A histidine on one of the target's helices sits where the heavy and light chains of an antibody Fv meet, with charged residues nearby and hydrophobic strands alongside. The target is a bacterial DUF4258 domain-containing protein. Every structure and outcome here is a model's prediction, and none comes from experiment.

Target: MNYDTIRQCVQGCRFTDHARREMETEPLGRISVDEILGVLDSGGIIEEYPDDGPYPSCLIFGRTQEGRPLHVVCAPVVDEGRLIIITVYQPDPARWEADWRRRKVR

Starting binder: VH: EVQLVQSGAEVKKPGASVKVSCKASGYTFTDRAMHWVRQAPGQGLEWIGYINLRIGRITYRRKFQGRVTMTADTSTSTVYMELSSLRSEDTAVYYCARARSKLNPLGPFDYWGQGTLVTVSS VL: DVQVTQSPSSLSASVGDRVTITCRSSQSVLEFDFIDLLSWYLHKPGKAPQLLIYEASKRASGVPDRFSGSGSGTDFTLTISSLQPEDFATYYCQQTKSEPWTFGQGTKVEIK

Here is the predicted structure of the unmutated complex.
């Protein structure tokens, strides 16, 4: 999966009930749709999950315009021009390295 | 082969706490969320909450908020669920259960532990 | 919360019988207009629950083809085409569209 696939589908963005709940309850502050869209526009794929669901999913890291680091798990449904937002969170600095791409060893 | 092995049965008094362990093997421990589900005698299954081990995110069912704590030890591939302020209605078999999808905690639960009986009696 | 109700609560059947269990959700569990987030489990006393069916109709790995799931939206059915001795158990459906993820109350399948 390349990032052009993500960009093709972003206009058809859909949020799962789980993703919407996580946006509202994020411990490090509510996450807005605009923040997620900004991350999708400027971010990059850091992990891929080819065996998930009926559609391959990926983990995207990016920063909002205000510099907030976000992780977005999504699945592009290219045939329908949709991007399914499965989960979203601000990575916890206690668990992620400073690059926000690698998990800290515990 | 994926296995989830839980700690043994516990007998507790009302007001005490219990900590149940679930040791995972046969897969990359941090790749999947781990859920906890319980079954009281004569009752159905009740979801308690989960820990997303990939990201460290924890969600508790509102009913248990304030009494339940979930933690993990990646060095031993073990998750823990602690339930405090125990009441007689907390008597149940407690199961750990692995989410089928990686970072997506939306079930189903494809592998379950054998269960841990927790009995709360005076 | 999304309520999930099974029918019947119990039934008696003989080996070889066709068994049908229904599951009704108070709200649609259809996600993305094409994925029903509804699963079925088998549970025997003293054993771990076993995933049978996910996404309404997909059999989990190692599950015999006598188990099938159908339905969409709010109404779902688990069918056992020819009941075997190991199939006497309690069956649960579960929705995983909306938190909290709720189970049906269970259907006990007993030997006649």
């Amino acid at each position: 999966m390349n990032y052009d696939t993500i960009r093709q589908c972003v206009q058809g963005c859909r949020f799962t009930d789980h993703a919407r709940r996580e946006m509202e309850t994020e411990p490090l502050g509510r996450i807005s749709v605009d923040e997620i869209l900004g991350v999708l526009d400027s971010g990059g794929i850091i992990e891929e999950y080819p065996d998930d669901g009926p559609y391959p999913s990926c983990l995207i890291f990016g920063r909002t315009q205000e510099g907030r680091p976000l992780h977005v798990v999504c699945a592009p449904v290219v045939d329908e021009g949709r991007l399914i937002i499965i989960t979203v969170y601000q990575p916890d600095p206690a668990r992620w390295e400073a690059d926000w791409r690698r998990r800290k060893v515990r | 082969e994926v296995q989830l092995v839980q700690s043994g049965a516990e007998v507790k008094k009302p007001g005490a706490s219990v900590k149940v362990s679930c040791k995972a093997s046969g897969y990359t421990f941090t790749d999947r969320a781990m859920h906890w589900v319980r079954q009281a005698p004569g009752q159905g299954l009740e979801w308690i909450g989960y820990i997303n081990l990939r990201i460290g995110r924890i969600t508790y069912r509102r009913k248990f908020q304030g009494r339940v704590t979930m933690t993990a030890d990646t060095s031993t591939s073990t998750v823990y669920m602690e339930l405090s302020s125990l009441r007689s209605e907390d008597t149940a078999v407690y199961y750990c259960a692995r989410a089928r999808s990686k970072l997506n905690p939306l079930g189903p639960f494809d592998y379950w532990g054998q269960g841990t009986l927790v009995t709360v009696s005076s | 919360d999304v309520q999930v109700t099974q029918s019947p609560s119990s039934l008696s059947a003989s080996v070889g019988d066709r068994v049908t269990i229904t599951c009704r959700s108070s709200q649609s569990v259809l996600e993305f207009d094409f994925i029903d987030l509804l699963s079925w489990y088998l549970h025997k006393p003293g054993k771990a629950p076993q995933l049978l069916i996910y996404e309404a109709s997909k059999r989990a790995s190692g599950v015999p083809d006598r188990f099938s799931g159908s339905g969409s939206g709010t109404d779902f059915t688990l069918t056992i085409s020819s009941l075997q001795p190991e199939d006497f158990a309690t069956y649960y459906c579960q929705q995983t569209k909306s938190e909290p993820w709720t189970f049906g109350q269970g259907t006990k399948v007993e030997i006649k």

Binder residues carry H: for the heavy chain or L: for the light chain, while target residues, such as that histidine, His18, have no prefix. Numbering is sequential along each chain and follows no antibody scheme. Each design makes a few swaps in the parent, the best design so far.

## Design 1: L:D33N and L:E99D

L:Asp33 forms a salt bridge with Arg82, while L:Glu99 pairs with Arg21 and hydrogen-bonds to His18. What would you expect these swaps to do to binding?

Result: Probably nothing, by the prediction, so the parent stays. L:Asn33 lets go of Arg82, and the shorter L:Asp99 keeps Arg21 but loses His18. New light-chain packing against Pro54 and Tyr55 may offset the losses.

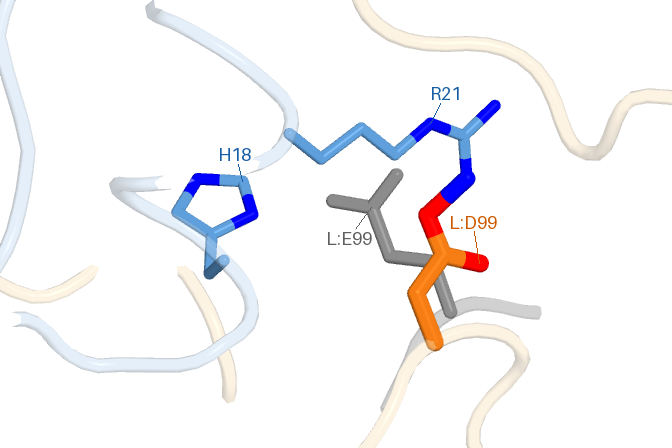
L:E99D beside His18 and Arg21, with the old side chain gray, the new one orange and target residues blue. Throughout, dashed lines are the polar contacts of just the one model drawn; the text counts only contacts that most of the models share.

## Design 2: H:G56D and H:L103F

H:Gly56 grazes Arg95, and H:Leu103 rests against Tyr49 and Val73. What is the predicted effect of enlarging both?

Result: Negative, and the parent is kept. The model cannot place this binder with confidence, so no contacts are available to explain the decline.

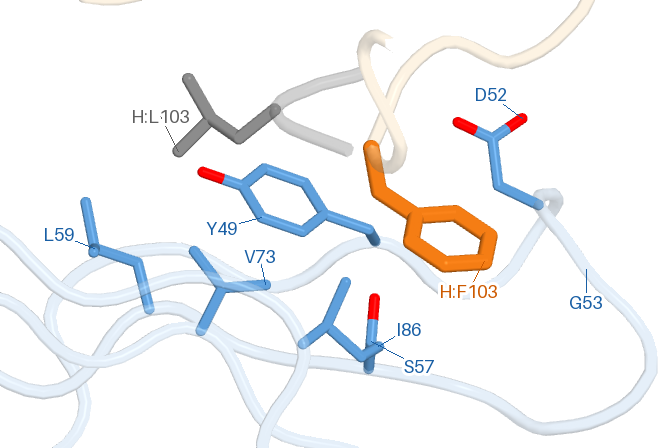
H:L103F among Tyr49, Asp52, Val73 and Ile86.

## Design 3: H:L103T and L:L30D

H:Leu103, in CDR-H3, lies against Tyr49 and Val73, whereas L:Leu30, in CDR-L1, has no lasting target contact. With both made polar, how does the binder compare with the parent?

Result: It is predicted to bind far better and becomes the parent. H:Thr103 keeps the packing and hydrogen-bonds to Asp52 through both backbone and side chain. Threonine plausibly suits this partly polar pocket, though L:Asp30, still off the target, may contribute indirectly.

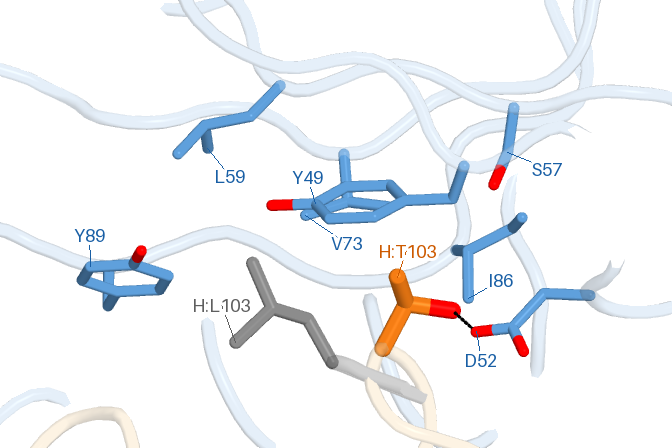
H:L103T with Tyr49, Asp52 and Val73.

## Design 4: H:G56A and L:F34L

H:Gly56, in CDR-H2, only brushes Arg95, and L:Phe34, in CDR-L1, leans on Ile84. Do these swaps compromise binding?

Result: They don't; predicted binding strengthens, and both carry forward. H:Ala56 settles against Arg95, while L:Leu34 reaches Tyr55 and Val77 as well as Ile84. Leucine may fit this hydrophobic patch more snugly than a flat ring, but neither swap is tested alone.

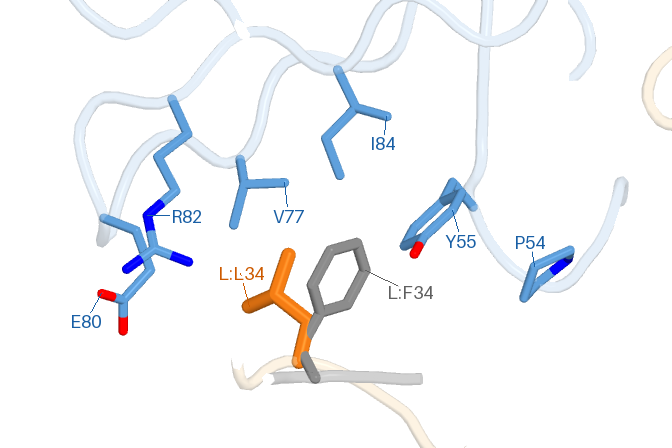
L:F34L among Tyr55, Val77 and Ile84.

## Design 5: H:R57H and L:E31R

H:Arg57 forms salt bridges with Glu22 and Glu26, touches Pro27 and hydrogen-bonds to the Gln90 backbone. L:Glu31 lies against Thr16 and hydrogen-bonds to Tyr55. If your budget covers only improvements, does this design qualify?

Result: It doesn't; computed binding falls sharply. H:His57 hardly reaches Glu22, and L:Arg31 keeps Thr16 but loses Tyr55. A short, mostly neutral histidine is probably a poor partner for the acidic patch.

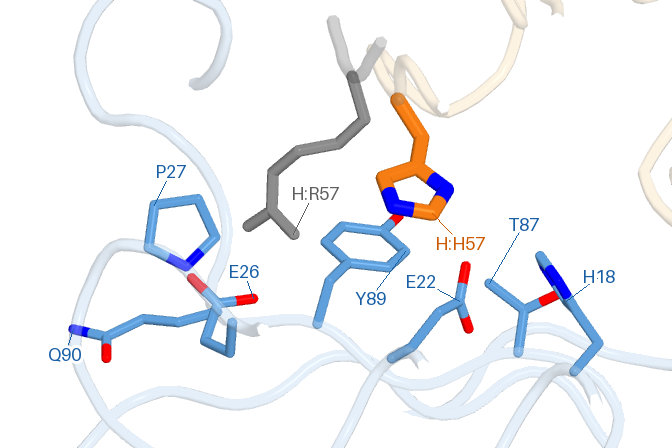
H:R57H near Glu22, Glu26, Pro27 and Gln90.

## Design 6: H:R57K and L:F32Y

H:Arg57 spans Glu22, Glu26, Pro27 and Gln90, while L:Phe32 nestles against Arg14, Phe15, Thr16 and Ile84. What would you expect these conservative swaps to do to binding?

Result: Probably weaken it, says the model, so the parent stands. H:Lys57 pairs with Glu22 and hydrogen-bonds to Thr25 but gives up the other partners. L:Tyr32 trades Thr16 for hydrogen bonds to Arg20 and the Phe15 backbone. Charge alone may not replace arginine's broad, forked tip, although tyrosine could share the blame.

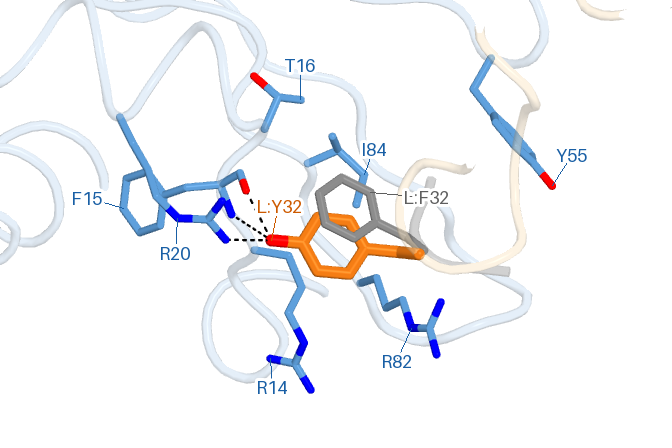
L:F32Y beside Arg14, Phe15, Thr16, Arg20 and Ile84.

## Design 7: H:T103V and H:N104L

H:Thr103 sits against Tyr49 and Val73 and hydrogen-bonds to Asp52, while H:Asn104 touches Ile86. What is the predicted effect of making both hydrophobic?

Result: Negative, and neither swap is kept. H:Val103 adds Ile86 and H:Leu104 adds His18, but the side-chain bond to Asp52 disappears. The extra packing may not repay the lost hydroxyl.

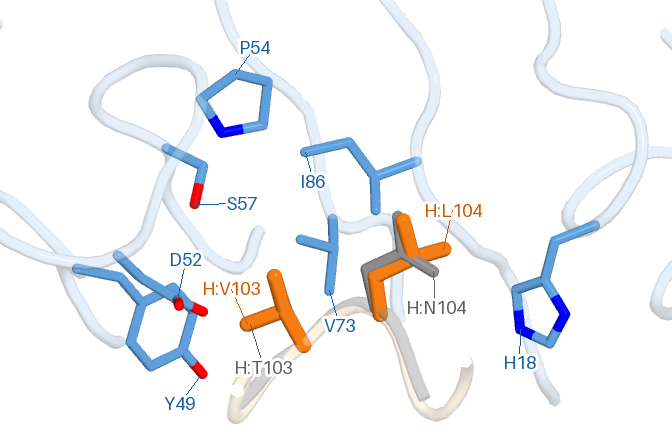
H:T103V and H:N104L with His18, Tyr49, Asp52 and Ile86.

## Design 8: H:T103H and L:E55D

H:Thr103 links Asp52 with Tyr49 and Val73, and L:Glu55, in CDR-L2, rests on Pro54. After these swaps, how does the binder compare with the parent?

Result: It is predicted to bind worse, so the parent remains. H:His103 presses against Tyr49, Asp52, Val73 and Ile86 without hydrogen-bonding to Asp52, and L:Asp55 leaves Pro54. A rigid ring may sit awkwardly here, and the shorter acid may lack reach.

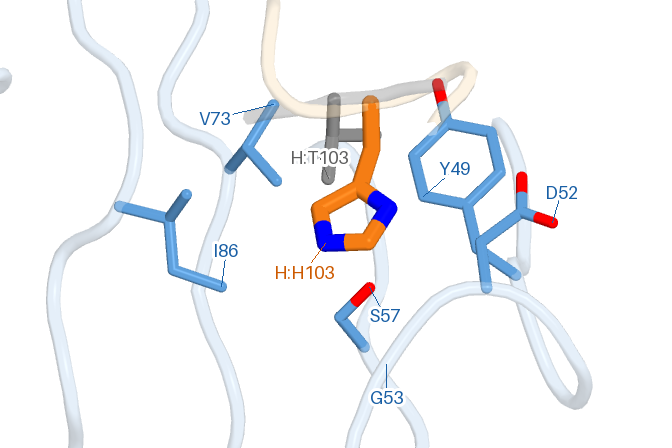
H:T103H among Tyr49, Asp52, Val73 and Ile86.

## Design 9: H:T103I and L:E31Y

The side chain of H:Thr103 hydrogen-bonds to Asp52, and L:Glu31 bonds to Tyr55 while touching Thr16. Do these swaps compromise binding?

Result: Yes, modelled binding is compromised, and both are dropped. H:Ile103 retains Tyr49 and Val73 but bonds to Asp52 only through its backbone. L:Tyr31 lies against Pro54, Tyr55 and Ile84 with no hydrogen bond. Losing those polar links probably costs more than the new packing returns.

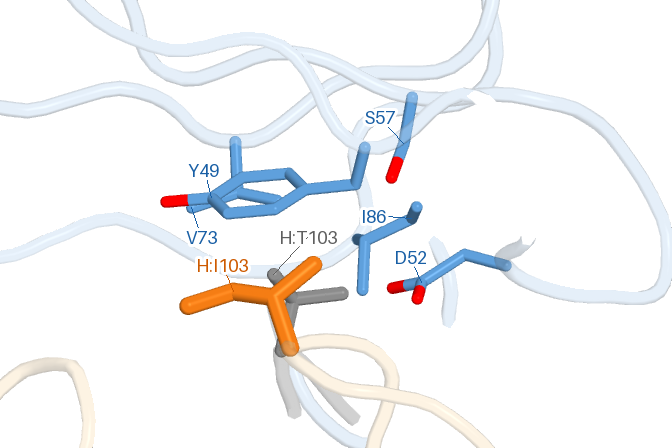
H:T103I beside Tyr49, Asp52 and Val73.

## Design 10: H:I55V, H:A56G and H:R57S

In CDR-H2, H:Ile55 meets Tyr89, H:Ala56 meets Arg95, and H:Arg57 pairs with Glu22 and Glu26. If you can pay only for better binders, does shrinking all three qualify?

Result: It doesn't; predicted binding drops steeply. H:Val55 still touches Tyr89, but H:Gly56 only skims Arg95 and H:Ser57 holds nothing steadily. The missing salt bridges are the likeliest cause, in line with design 5.

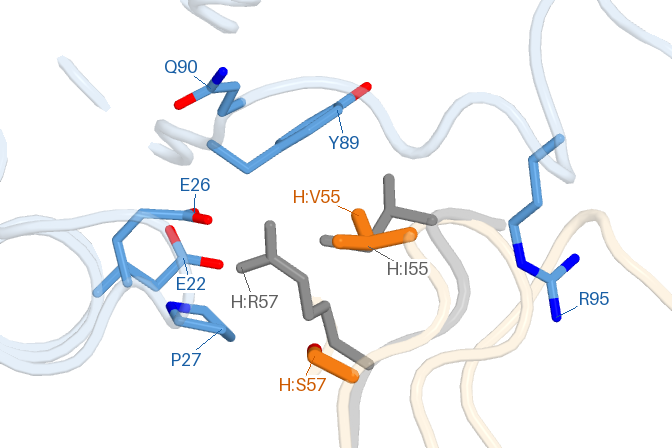
H:I55V and H:R57S near Glu22, Glu26 and Tyr89.

## Design 11: H:L106F, L:E31Y and L:E99D

H:Leu106 lies against His18, L:Glu31 contacts Thr16 and Tyr55, and L:Glu99 rests on Arg21. What would you expect this trio to do to binding?

Result: Probably weaken it greatly, by the computation, so the parent stays. H:Phe106 comes away from His18, L:Tyr31 again gains packing but loses the Tyr55 hydrogen bond, and L:Asp99 forms a salt bridge with Arg21. Phenylalanine may be too bulky beside His18, though its share of the loss is uncertain.

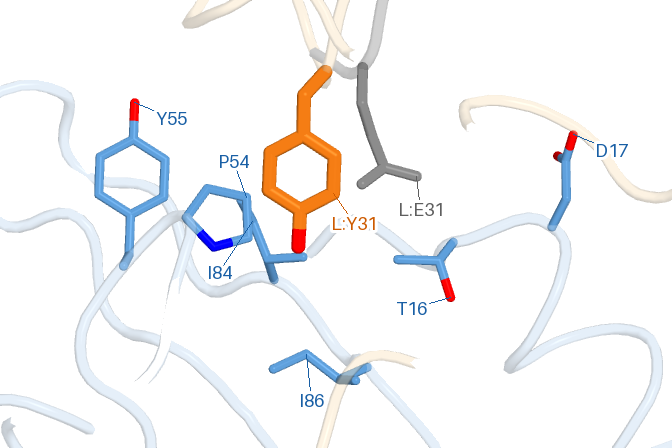
L:E31Y among Thr16, Pro54, Tyr55 and Ile84.

## Design 12: H:T103M, L:I35V and L:E99Q

H:Thr103 engages Tyr49, Val73 and Asp52, L:Ile35 covers Pro54 and Tyr55, and L:Glu99 touches Arg21. Following these swaps, how does the binder compare with the parent?

Result: It is predicted to bind better and takes over as parent. H:Met103 loses the side-chain bond to Asp52 but keeps the backbone bond and the packing, and extends to Tyr89. L:Val35 retains both partners, while L:Gln99 hydrogen-bonds to His18 and Arg21. Methionine's flexible reach may compensate for the hydroxyl, or glutamine may supply much of the gain.

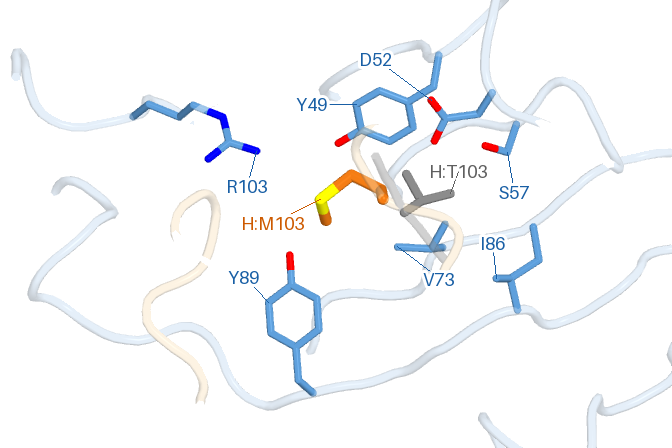
H:T103M with Tyr49, Asp52, Val73 and Tyr89.

## Design 13: H:Y50S and L:K97N

H:Tyr50 is at the edge of contact with His18, and L:Lys97, in CDR-L3, lies along Asp17. What is the predicted effect of these swaps?

Result: Negative, leaving the parent in place. H:Ser50 has no stable partner, L:Asn97 scarcely meets Asp17, and light-chain packing around Pro54 and Tyr55 thins. Removing a positive charge beside Asp17 may hurt, as may losing the tyrosine's bulk.

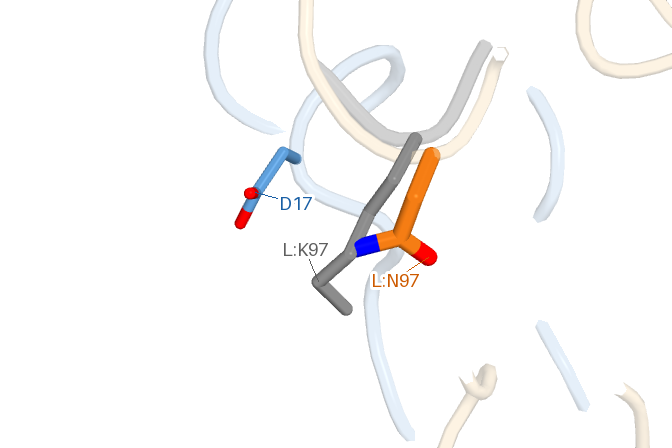
L:K97N beside Asp17.

## Design 14: H:A56G and L:Q99E

H:Ala56 sits against Arg95, and L:Gln99 hydrogen-bonds to His18 and Arg21. Does returning both to their starting residues compromise binding?

Result: No, predicted binding is intact, though without a gain the parent stays. H:Gly56 nearly loses Arg95, and L:Glu99 exchanges the hydrogen bonds for a salt bridge with Arg21. Either both positions are tolerant or the effects cancel.

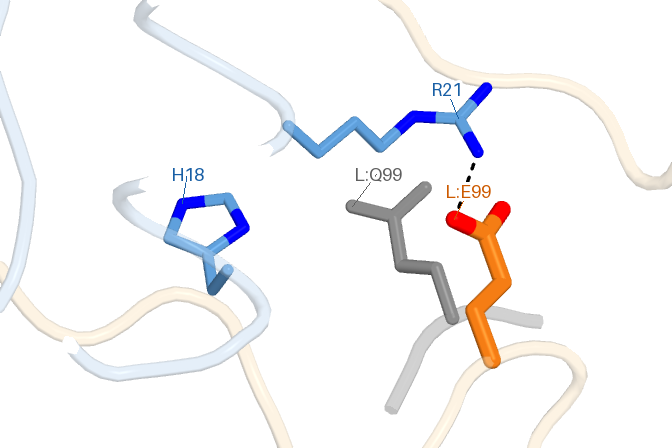
L:Q99E next to His18 and Arg21.

## Design 15: H:D31W and L:W101L

H:Asp31, in CDR-H1, makes no persistent target contact, and L:Trp101 just brushes His18. On a budget reserved for improvements, does this design qualify?

Result: It doesn't; modelled binding is far weaker. H:Trp31 reaches Arg103 on the target, but L:Leu101 is out of contact, H:Arg54 loses its salt bridge with Glu47, and H:Ser101 loses its bond to Gly53. The light-chain tryptophan may support the loops where the chains meet, or the new one may disturb H:Arg54.

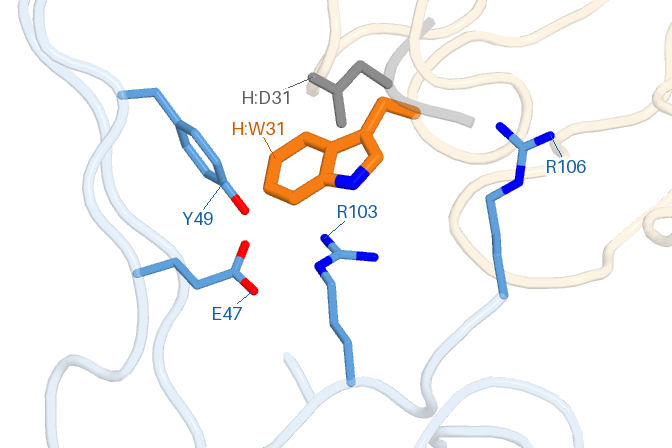
H:D31W near the target's Glu47, Tyr49, Arg103 and Arg106.

## Design 16: H:T28E and H:A56S

H:Thr28 has no regular partner on the target, while H:Ala56 touches Arg95. What would you expect these swaps to do to binding, if anything?

Result: Probably nothing, the model suggests, and the parent is retained. H:Glu28 stays unengaged, and H:Ser56 keeps the Arg95 packing while adding a hydrogen bond. That bond may be worth little more than the bonds to water it replaces.

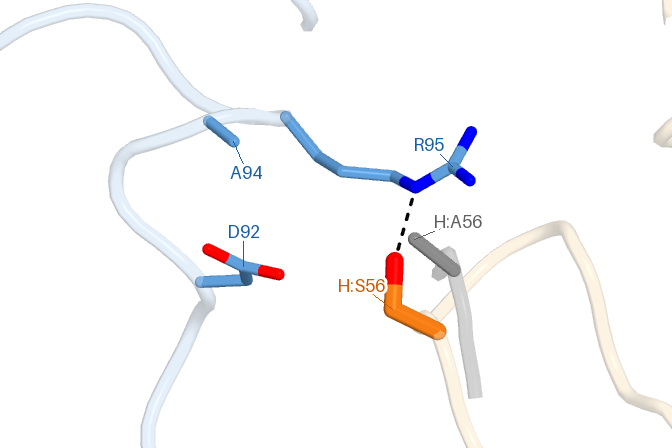
H:A56S beside Asp92, Ala94 and Arg95.

## Design 17: H:R100N and H:S101D

In CDR-H3, H:Arg100 skims Asp51 and Gly53, while H:Ser101 touches Asp52 and hydrogen-bonds to the Gly53 backbone. What is the predicted effect of these swaps?

Result: Negative, and strongly so; neither is kept. The binder adopts a different pose, with H:Asp101 paired to Arg20 and H:Asn100 disengaged. Making this stretch more negative probably repels the loop bearing Asp51 and Asp52.

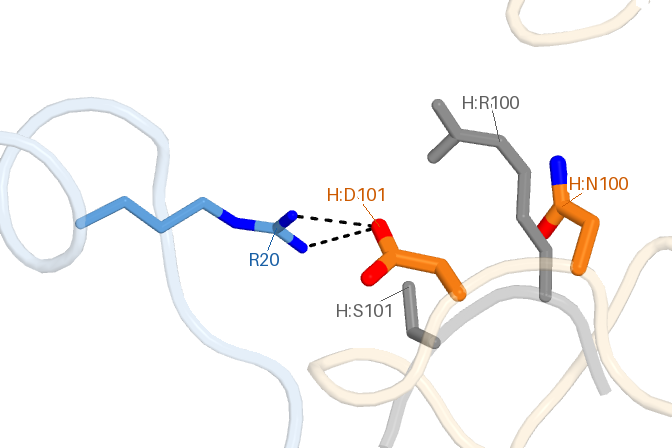
H:S101D and H:R100N with Arg20, the old binder laid onto the new pose.

## What the target wants

The best design overall is design 12, which is predicted to bind far better than the start and has a confidently modelled interface. It carries H:G56A, H:L103M, L:L30D, L:F34L, L:I35V and L:E99Q.

Final binder: VH: EVQLVQSGAEVKKPGASVKVSCKASGYTFTDRAMHWVRQAPGQGLEWIGYINLRIARITYRRKFQGRVTMTADTSTSTVYMELSSLRSEDTAVYYCARARSKMNPLGPFDYWGQGTLVTVSS VL: DVQVTQSPSSLSASVGDRVTITCRSSQSVDEFDLVDLLSWYLHKPGKAPQLLIYEASKRASGVPDRFSGSGSGTDFTLTISSLQPEDFATYYCQQTKSQPWTFGQGTKVEIK

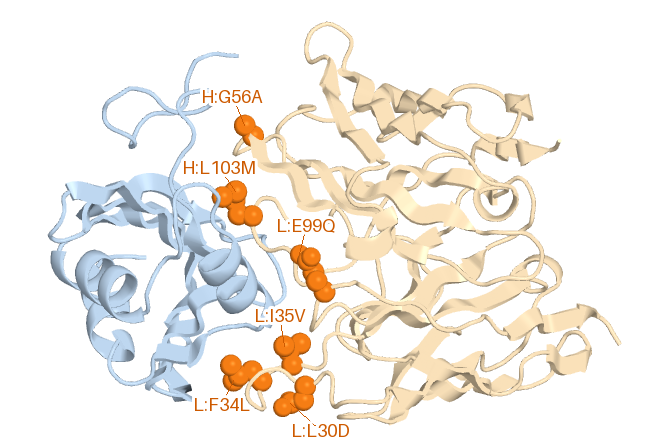
The final complex, with the target pale blue, the binder pale orange and side chains that differ from the start as orange spheres.

Because the swaps come in groups, preferences at single positions are inferences. At the core, the predictions favor a residue at H:103 that fits against Tyr49 and Val73, bonds to Asp52 through its backbone and offers something more, such as threonine's hydroxyl or methionine's reach to Tyr89. Designs with phenylalanine, histidine, valine or isoleucine there fare worse than their parents.

Around that core, they favor H:Arg57 facing Glu22 and Glu26, H:Arg54 facing Glu47 and L:Lys97 beside Asp17. In CDR-L1, they favor hydrophobic L:Phe32, L:Leu34 and L:Val35 across the surface from Ile84 to Pro54, with glutamate at L:31. Small residues at H:56, and either glutamine or glutamate at L:99, appear acceptable.

The predictions argue against shortening H:Arg57, making H:100 and H:101 more negative, and enlarging H:Leu106. They also favor keeping H:Tyr50 and L:Trp101 near His18, even though these aromatic residues make little direct contact.